Mutations in a minibinder against bacterial D-ribose pyranase

The surface that the binder covered on bacterial D-ribose pyranase was made of helices and neighbouring loops, rich in leucine, valine and alanine, with some polar and charged residues among them. The binder was an 81-residue miniprotein that met this surface with two helices. Every structure described here, and every gain, loss or neutral effect, was computed rather than measured.

Target sequence: MSTNRIINGQLASLLARFRHVNTIAIVDGPFPTYPNVETVDLAVVLGLPSIPDVLSAILPHIEVSSVTMAAEFEAKVDAKVVGEYRKTISHLPLNIIAHEEFKLKVGQTLGIIHTGDNVPYSSVILNCG

Starting binder sequence: SSEDEEELQRAYREFETRGQRDAAEASAEIAAVRAASGGSGSSSARRREEAIYERIARRMREYLERFLGVAIRIMRRLRSQ

Backbone model:
């Protein structure tokens, strides 16, 4: 269990600091932990909350220029699920990179929002600028 | 401000506590469905389990929206400073 937790004020502060060329990640439940990156933990249980749930709640309130996802998401996850997940970001340019590169980029973000989502490779990096 | 932090902390605790309680209840209900069906994957047992999952997912979205609503309101205040 993560001891890098998370207080509520961190989420509001993290979103407020997401400006100009910053990035934030929203990651699935099993995604690796990063002790040196600020992490807000929203995971509860049972695959919940999902990444689309979090995206739907925050995207209308922050300025995002593009989204980065792993190539393995489309390659390895059922196409119906992929389509459902992509709906929340369908209005944004999508950058695709290998999952190994994705994991490295998550370590360079301003902060991480950890969810309970259990769909593999479904994590996103939100870019501003 | 310390008032914003207290409000956000309360909202987070409510989100976490209600989510965990509902998840524990759903787990117990699913276990009961499986026990009643002898552990087999009958179509009626699957439909009952799906209904339980859908109910908890709806409730979880409600709890999340309440918590994130507080966070977003505070975020907007921070940005206006």
């Amino acid at each position: 269990m993560s001891t890098n937790r998370i207080i509520n004020g961190q989420l509001a502060s993290l979103l407020a600091r997401f400006r100009h060329v910053n990035t934030i990640a929203i990651v699935d439940g099993p995604f690796p932990t990063y002790p040196n990156v600020e992490t807000v933990d929203l995971a509860v249980v049972l695959g919940l909350p999902s990444i689309p749930d979090v995206l739907s709640a925050i995207l209308p309130h922050i300025e995002v220029s593009s989204v980065t996802m792993a190539a393995e998401f489309e390659a390895k996850v059922d196409a119906k699920v992929v389509g459902e997940y992509r709906k929340t970001i369908s209005h944004l340019p999508l950058n695709i990179i290998a999952h190994e590169e994705f994991k490295l980029k998550v370590g360079q973000t301003l902060g991480i929002i950890h969810t309970g989502d259990n769909v593999p490779y479904s994590s996103v990096i939100l870019n501003c600028g | 401000s310390s008032e914003d932090e207290e409000e956000l902390q309360r909202a987070y605790r409510e989100f976490e506590t209600r989510g965990q309680r509902d998840a524990a209840e759903a787990s117990a209900e699913i276990a009961a469905v499986r026990a009643a069906s002898g552990g087999s994957g009958s179509s009626s047992a699957r439909r009952r389990e799906e209904a339980i999952y859908e109910r908890i997912a709806r409730r979880m979205r409600e709890y999340l929206e309440r918590f994130l609503g507080v966070a977003i309101r505070i975020m907007r205040r921070l940005r206006s400073q």

At the start, the binder's first helix lay against target R5, N8 and the stretch from D41 to V45. Its second helix ran from target L48, past D53 and V54, to H61 and the helix bearing L11, A12, L15 and A16. Each step was made on the best design so far, called the baseline, and compared with it.

Step 1 assessed the L64→M variant, and its predicted binding was far weaker than that of the baseline. Binder L64, on the second helix, had packed against target D53 and V54. With methionine, the binder could not be placed reliably, so there were no new contacts to examine. Both side chains are hydrophobic, which suggested that leucine's shape mattered here. L64 was kept.

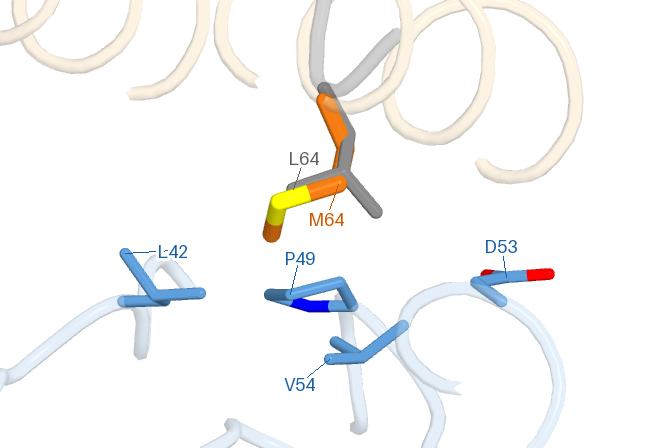
L64→M, laid onto the baseline pose near target L42, P49, D53 and V54, with the old side chain gray, the new one orange and target residues blue. Here and below, any dashes link polar atoms that lie close in one sampled model; the description keeps to bonds found in a majority of the models.

In step 2, the binding prediction for A23→L was a large loss. Binder A23, on the first helix, had rested against target V45, and the variant gave no trustworthy model of the complex. A space suited to a methyl group may have been too tight for leucine. The mutation was dropped.

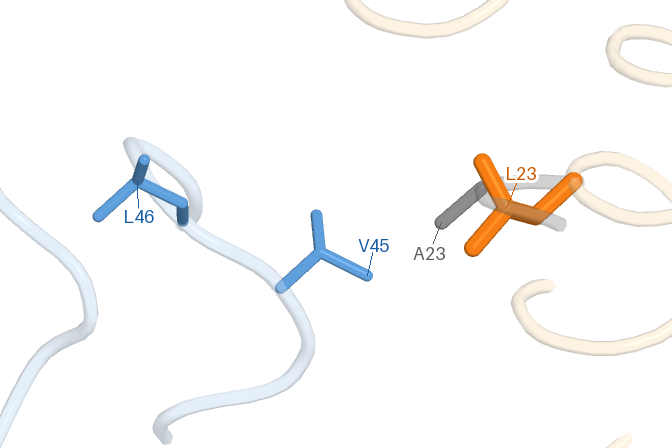
A23→L beside target V45 and L46.

In step 3, predicted binding after A57→L was far weaker. Binder A57, on the second helix, had only grazed target L48, yet enlarging it left the binder's position uncertain. Light contact need not mean spare room, and leucine may have crowded the target loop or the binder's own helices. Alanine stayed.

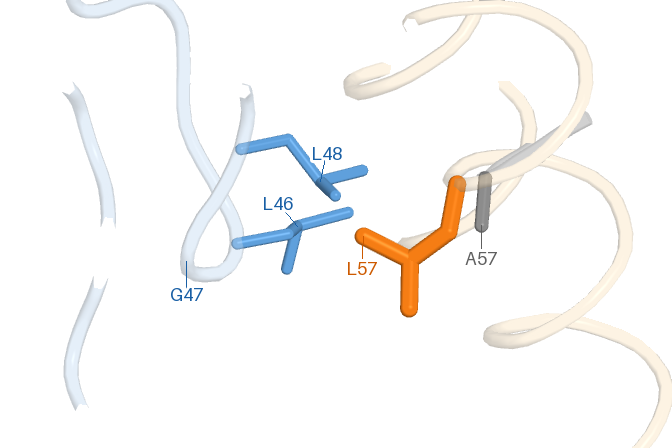
A57→L, laid onto the baseline pose near target L46, G47 and L48.

Step 4 flagged I56→L as a possible large affinity gain. This second-helix residue packed against target L48 both before and after, so the contacts alone did not explain the difference. Leucine branches farther from the backbone than isoleucine and generally suits a helix better, which may have improved the fit or steadied the helix. The variant became the baseline.

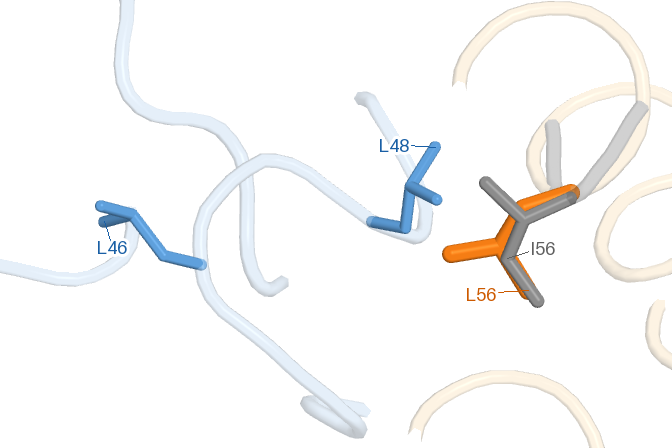
I56→L beside target L46 and L48.

Step 5 assessed S27→E/M60→V, whose modelled binding was stronger than the baseline's. On the first helix, S27 had made no stable target contact, and E27 only brushed target V45. On the second, V60 kept methionine's contacts with target V44 and L48 and added P49. Elsewhere, binder R61 gained packing against target D53 and binder L78 against target S13, while binder A23 lost its contact with V45. The compact valine may have let the helix settle closer to the hydrophobic loop, but neither mutation was tested alone. Both were carried forward.

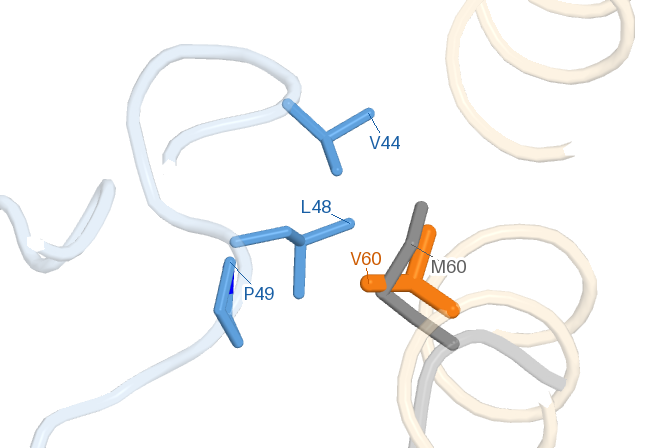
M60→V beside target V44, L48 and P49.

In step 6, the computed call for I72→L was essentially no change. Either side chain packed against target H61 from the second helix, so this site seemed indifferent to the swap that had mattered at position 56. The baseline kept I72.

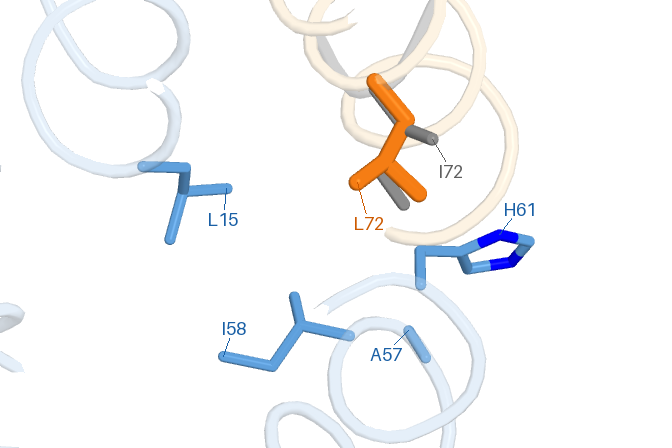
I72→L among target L15, A57, I58 and H61.

In step 7, expected binding after Q9→K was about the same. Binder Q9, early in the first helix, had lain against target N8, whereas lysine made only glancing contact. That packing apparently contributed little, and the mutation was not adopted.

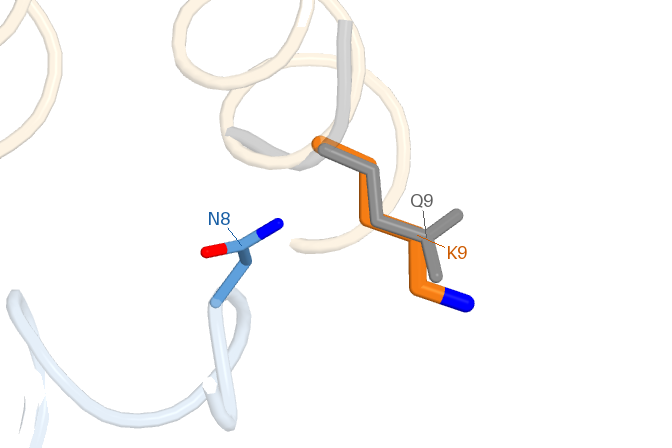
Q9→K beside target N8.

Step 8 flagged E16→M as a possible gain in predicted affinity. Binder E16, on the first helix, had formed a salt bridge with target R5. Methionine gave that up and packed against target L42, A43 and V44, while binder A23 regained its contact with V45. Covering this nonpolar loop was plausibly worth more than a charge pair competing with water. M16 joined the baseline.

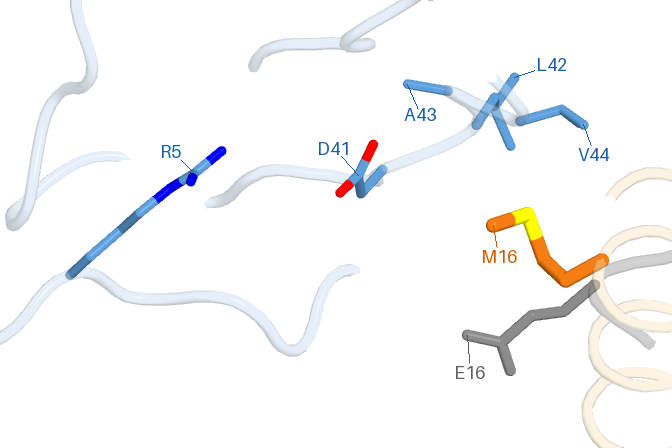
E16→M with target R5, D41, L42, A43 and V44.

Step 9 assessed M16→L, and its computed binding was on par with the baseline's. Leucine only skimmed target A43 and V44, in place of methionine's fuller packing along L42 to V44. The benefit of step 8 may therefore have owed more to replacing glutamate with a nonpolar residue than to methionine's particular fit. M16 was retained.

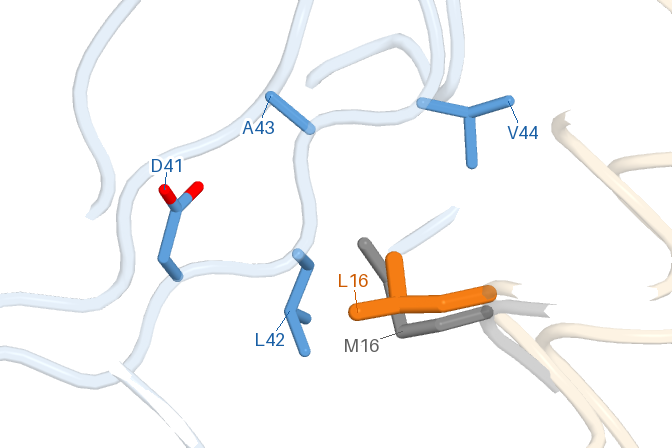
M16→L beside target D41, L42, A43 and V44.

In step 10, the binding prediction for R61→H was no real change. Binder R61, on the second helix, had packed against target D53 and formed a salt bridge with it, while the shorter histidine scarcely reached that residue. The salt bridge thus looked dispensable, although the baseline kept arginine.

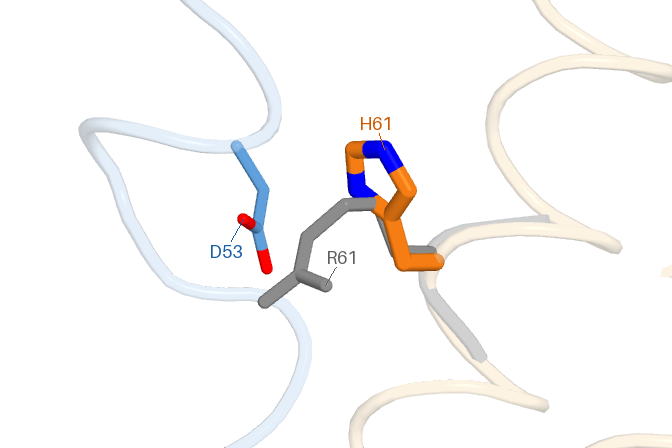
Binder R61→H beside target D53.

In step 11, modelled binding after E27→I/L78→V was about the same. Binder E27 had no persistent target contact in this baseline, and isoleucine touched target V45 only lightly. Near the end of the second helix, L78 had covered target A12, S13 and A16, but the smaller valine reached only A16. Binder M75 also exchanged its contact with target A12 for one with H61. The effects may have been small or may have cancelled, and neither mutation was kept.

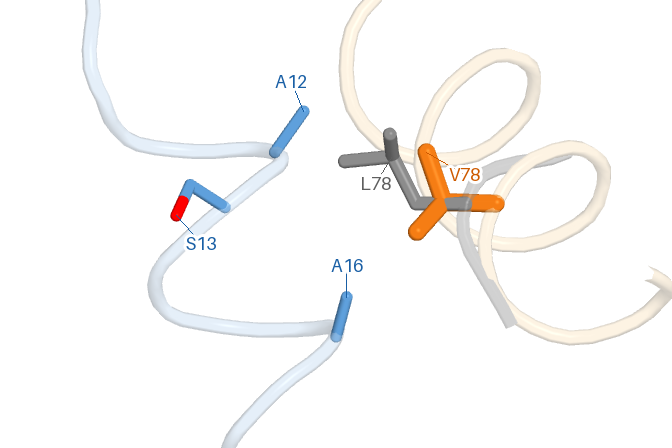
L78→V beside target A12, S13 and A16.

Step 12 flagged I74→V as possibly neutral for predicted affinity. Valine, one carbon smaller, still packed against target A12 from the second helix, so the extra carbon seemed unnecessary. The baseline was unchanged.

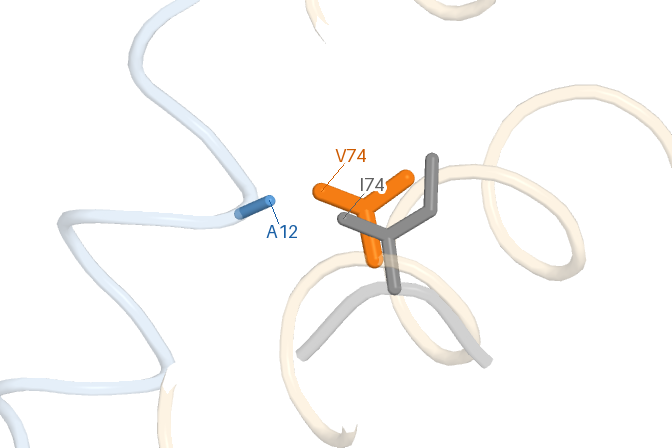
I74→V beside target A12.

Step 13 assessed R21→E, whose expected binding was level with the baseline's. Neither residue at this first-helix position made lasting contact with the target, which probably explained why reversing the charge mattered so little. R21 remained.

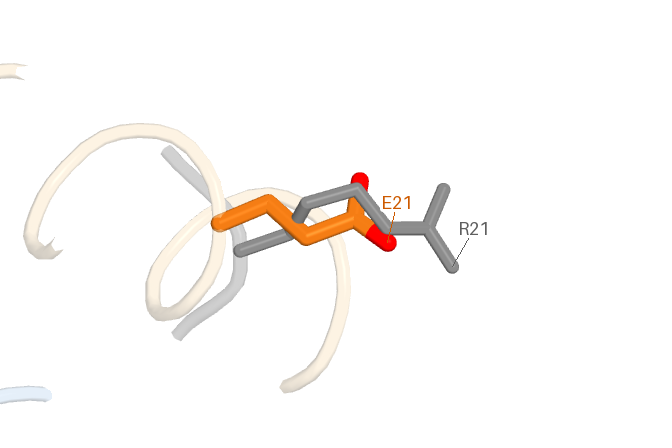
R21→E, with no target residue near enough to be drawn.

In step 14, the computed call for R61→M/L64→V was a large loss. Binder R61 had paired with target D53, and L64 had sat against target P49, D53 and V54. No dependable bound arrangement emerged for the variant. Earlier steps pointed toward position 64, where methionine had been costly, while position 61 had tolerated histidine. Valine may have been too short to fill leucine's place, but this step could not separate the two mutations. Both were discarded.

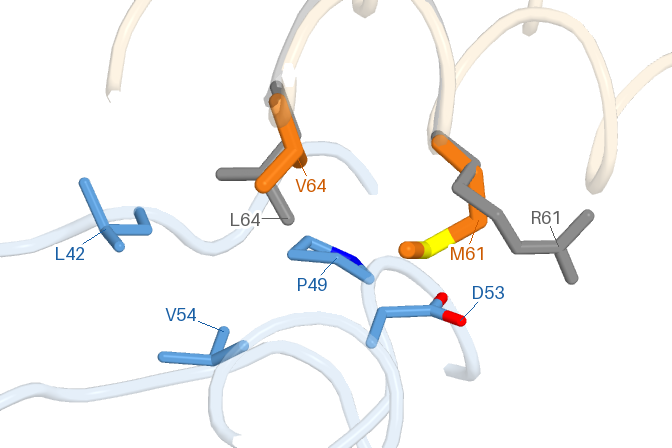
R61→M/L64→V, laid onto the baseline pose near target L42, P49, D53 and V54.

In step 15, predicted binding after M16→I was about the same. Isoleucine lightly touched target D41 through V44, where methionine had packed against L42, A43 and V44. As with leucine, looser contact carried no clear cost, suggesting that several nonpolar shapes could serve here. M16 again stayed.

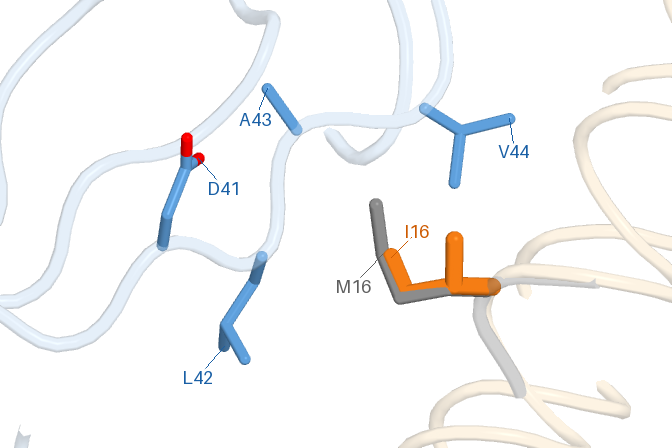
M16→I beside target D41, L42, A43 and V44.

Step 16 flagged L56→E/L68→Y as a possible large loss of predicted affinity. These second-helix leucines had packed against target L48 and A57, respectively. The variant sat differently on the target: E56 made no stable contact, while Y68 hydrogen-bonded to target D28 and packed against D28, H99, P120 and Y121. A charge beside L48, a bulky ring beside A57, or both may have disrupted the original fit, and the new contacts evidently did not compensate. Neither mutation was adopted.

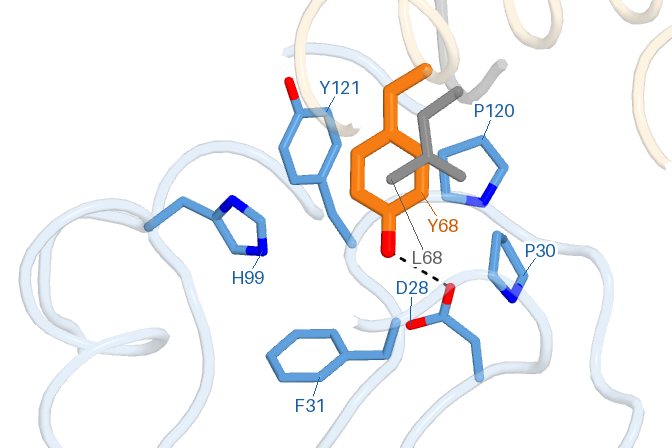
L68→Y, with the baseline binder laid onto the variant's pose, near target D28, P30, F31, H99, P120 and Y121.

The best design overall was the baseline set in step 8. It carried E16→M/S27→E/I56→L/M60→V and was predicted to bind far better than the start.

Final binder sequence: SSEDEEELQRAYREFMTRGQRDAAEAEAEIAAVRAASGGSGSSSARRREEAIYERLARRVREYLERFLGVAIRIMRRLRSQ

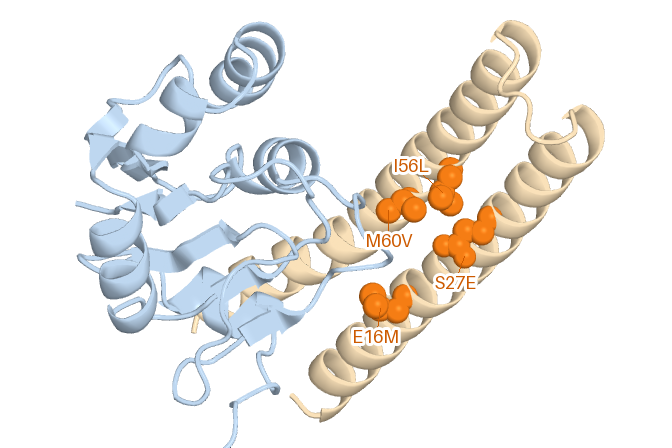
The final complex, with the target pale blue, the binder pale orange and the side chains that differ from the start as orange spheres.

Taken together, the predictions favored a mostly hydrophobic face with closely matched side-chain shapes. Binder F15, M16, A23, Y53, L56, A57 and V60 covered the target loop from L42 to P49, and L64 sat against target P49, D53 and V54. Binder F67, L68, A71, I72, I74, M75 and L78 extended the packing across the target helices and adjoining loops. Hydrogen bonds ran from binder Y12 and R79 to the target backbone and from R76 to target H61, though none of these three was mutated.

The models preferred leucine at binder positions 56 and 64, alanine over leucine at 23 and 57, and methionine, leucine or isoleucine over glutamate at 16. Valine at 60 was favored as part of a paired change. The substitutions tried at 9, 21, 72 and 74 were tolerated, as were histidine at 61 and the joint change at 27 and 78. The predictions argued against enlarging the two alanines, reshaping L64, or combining a charge at 56 with a large aromatic residue at 68.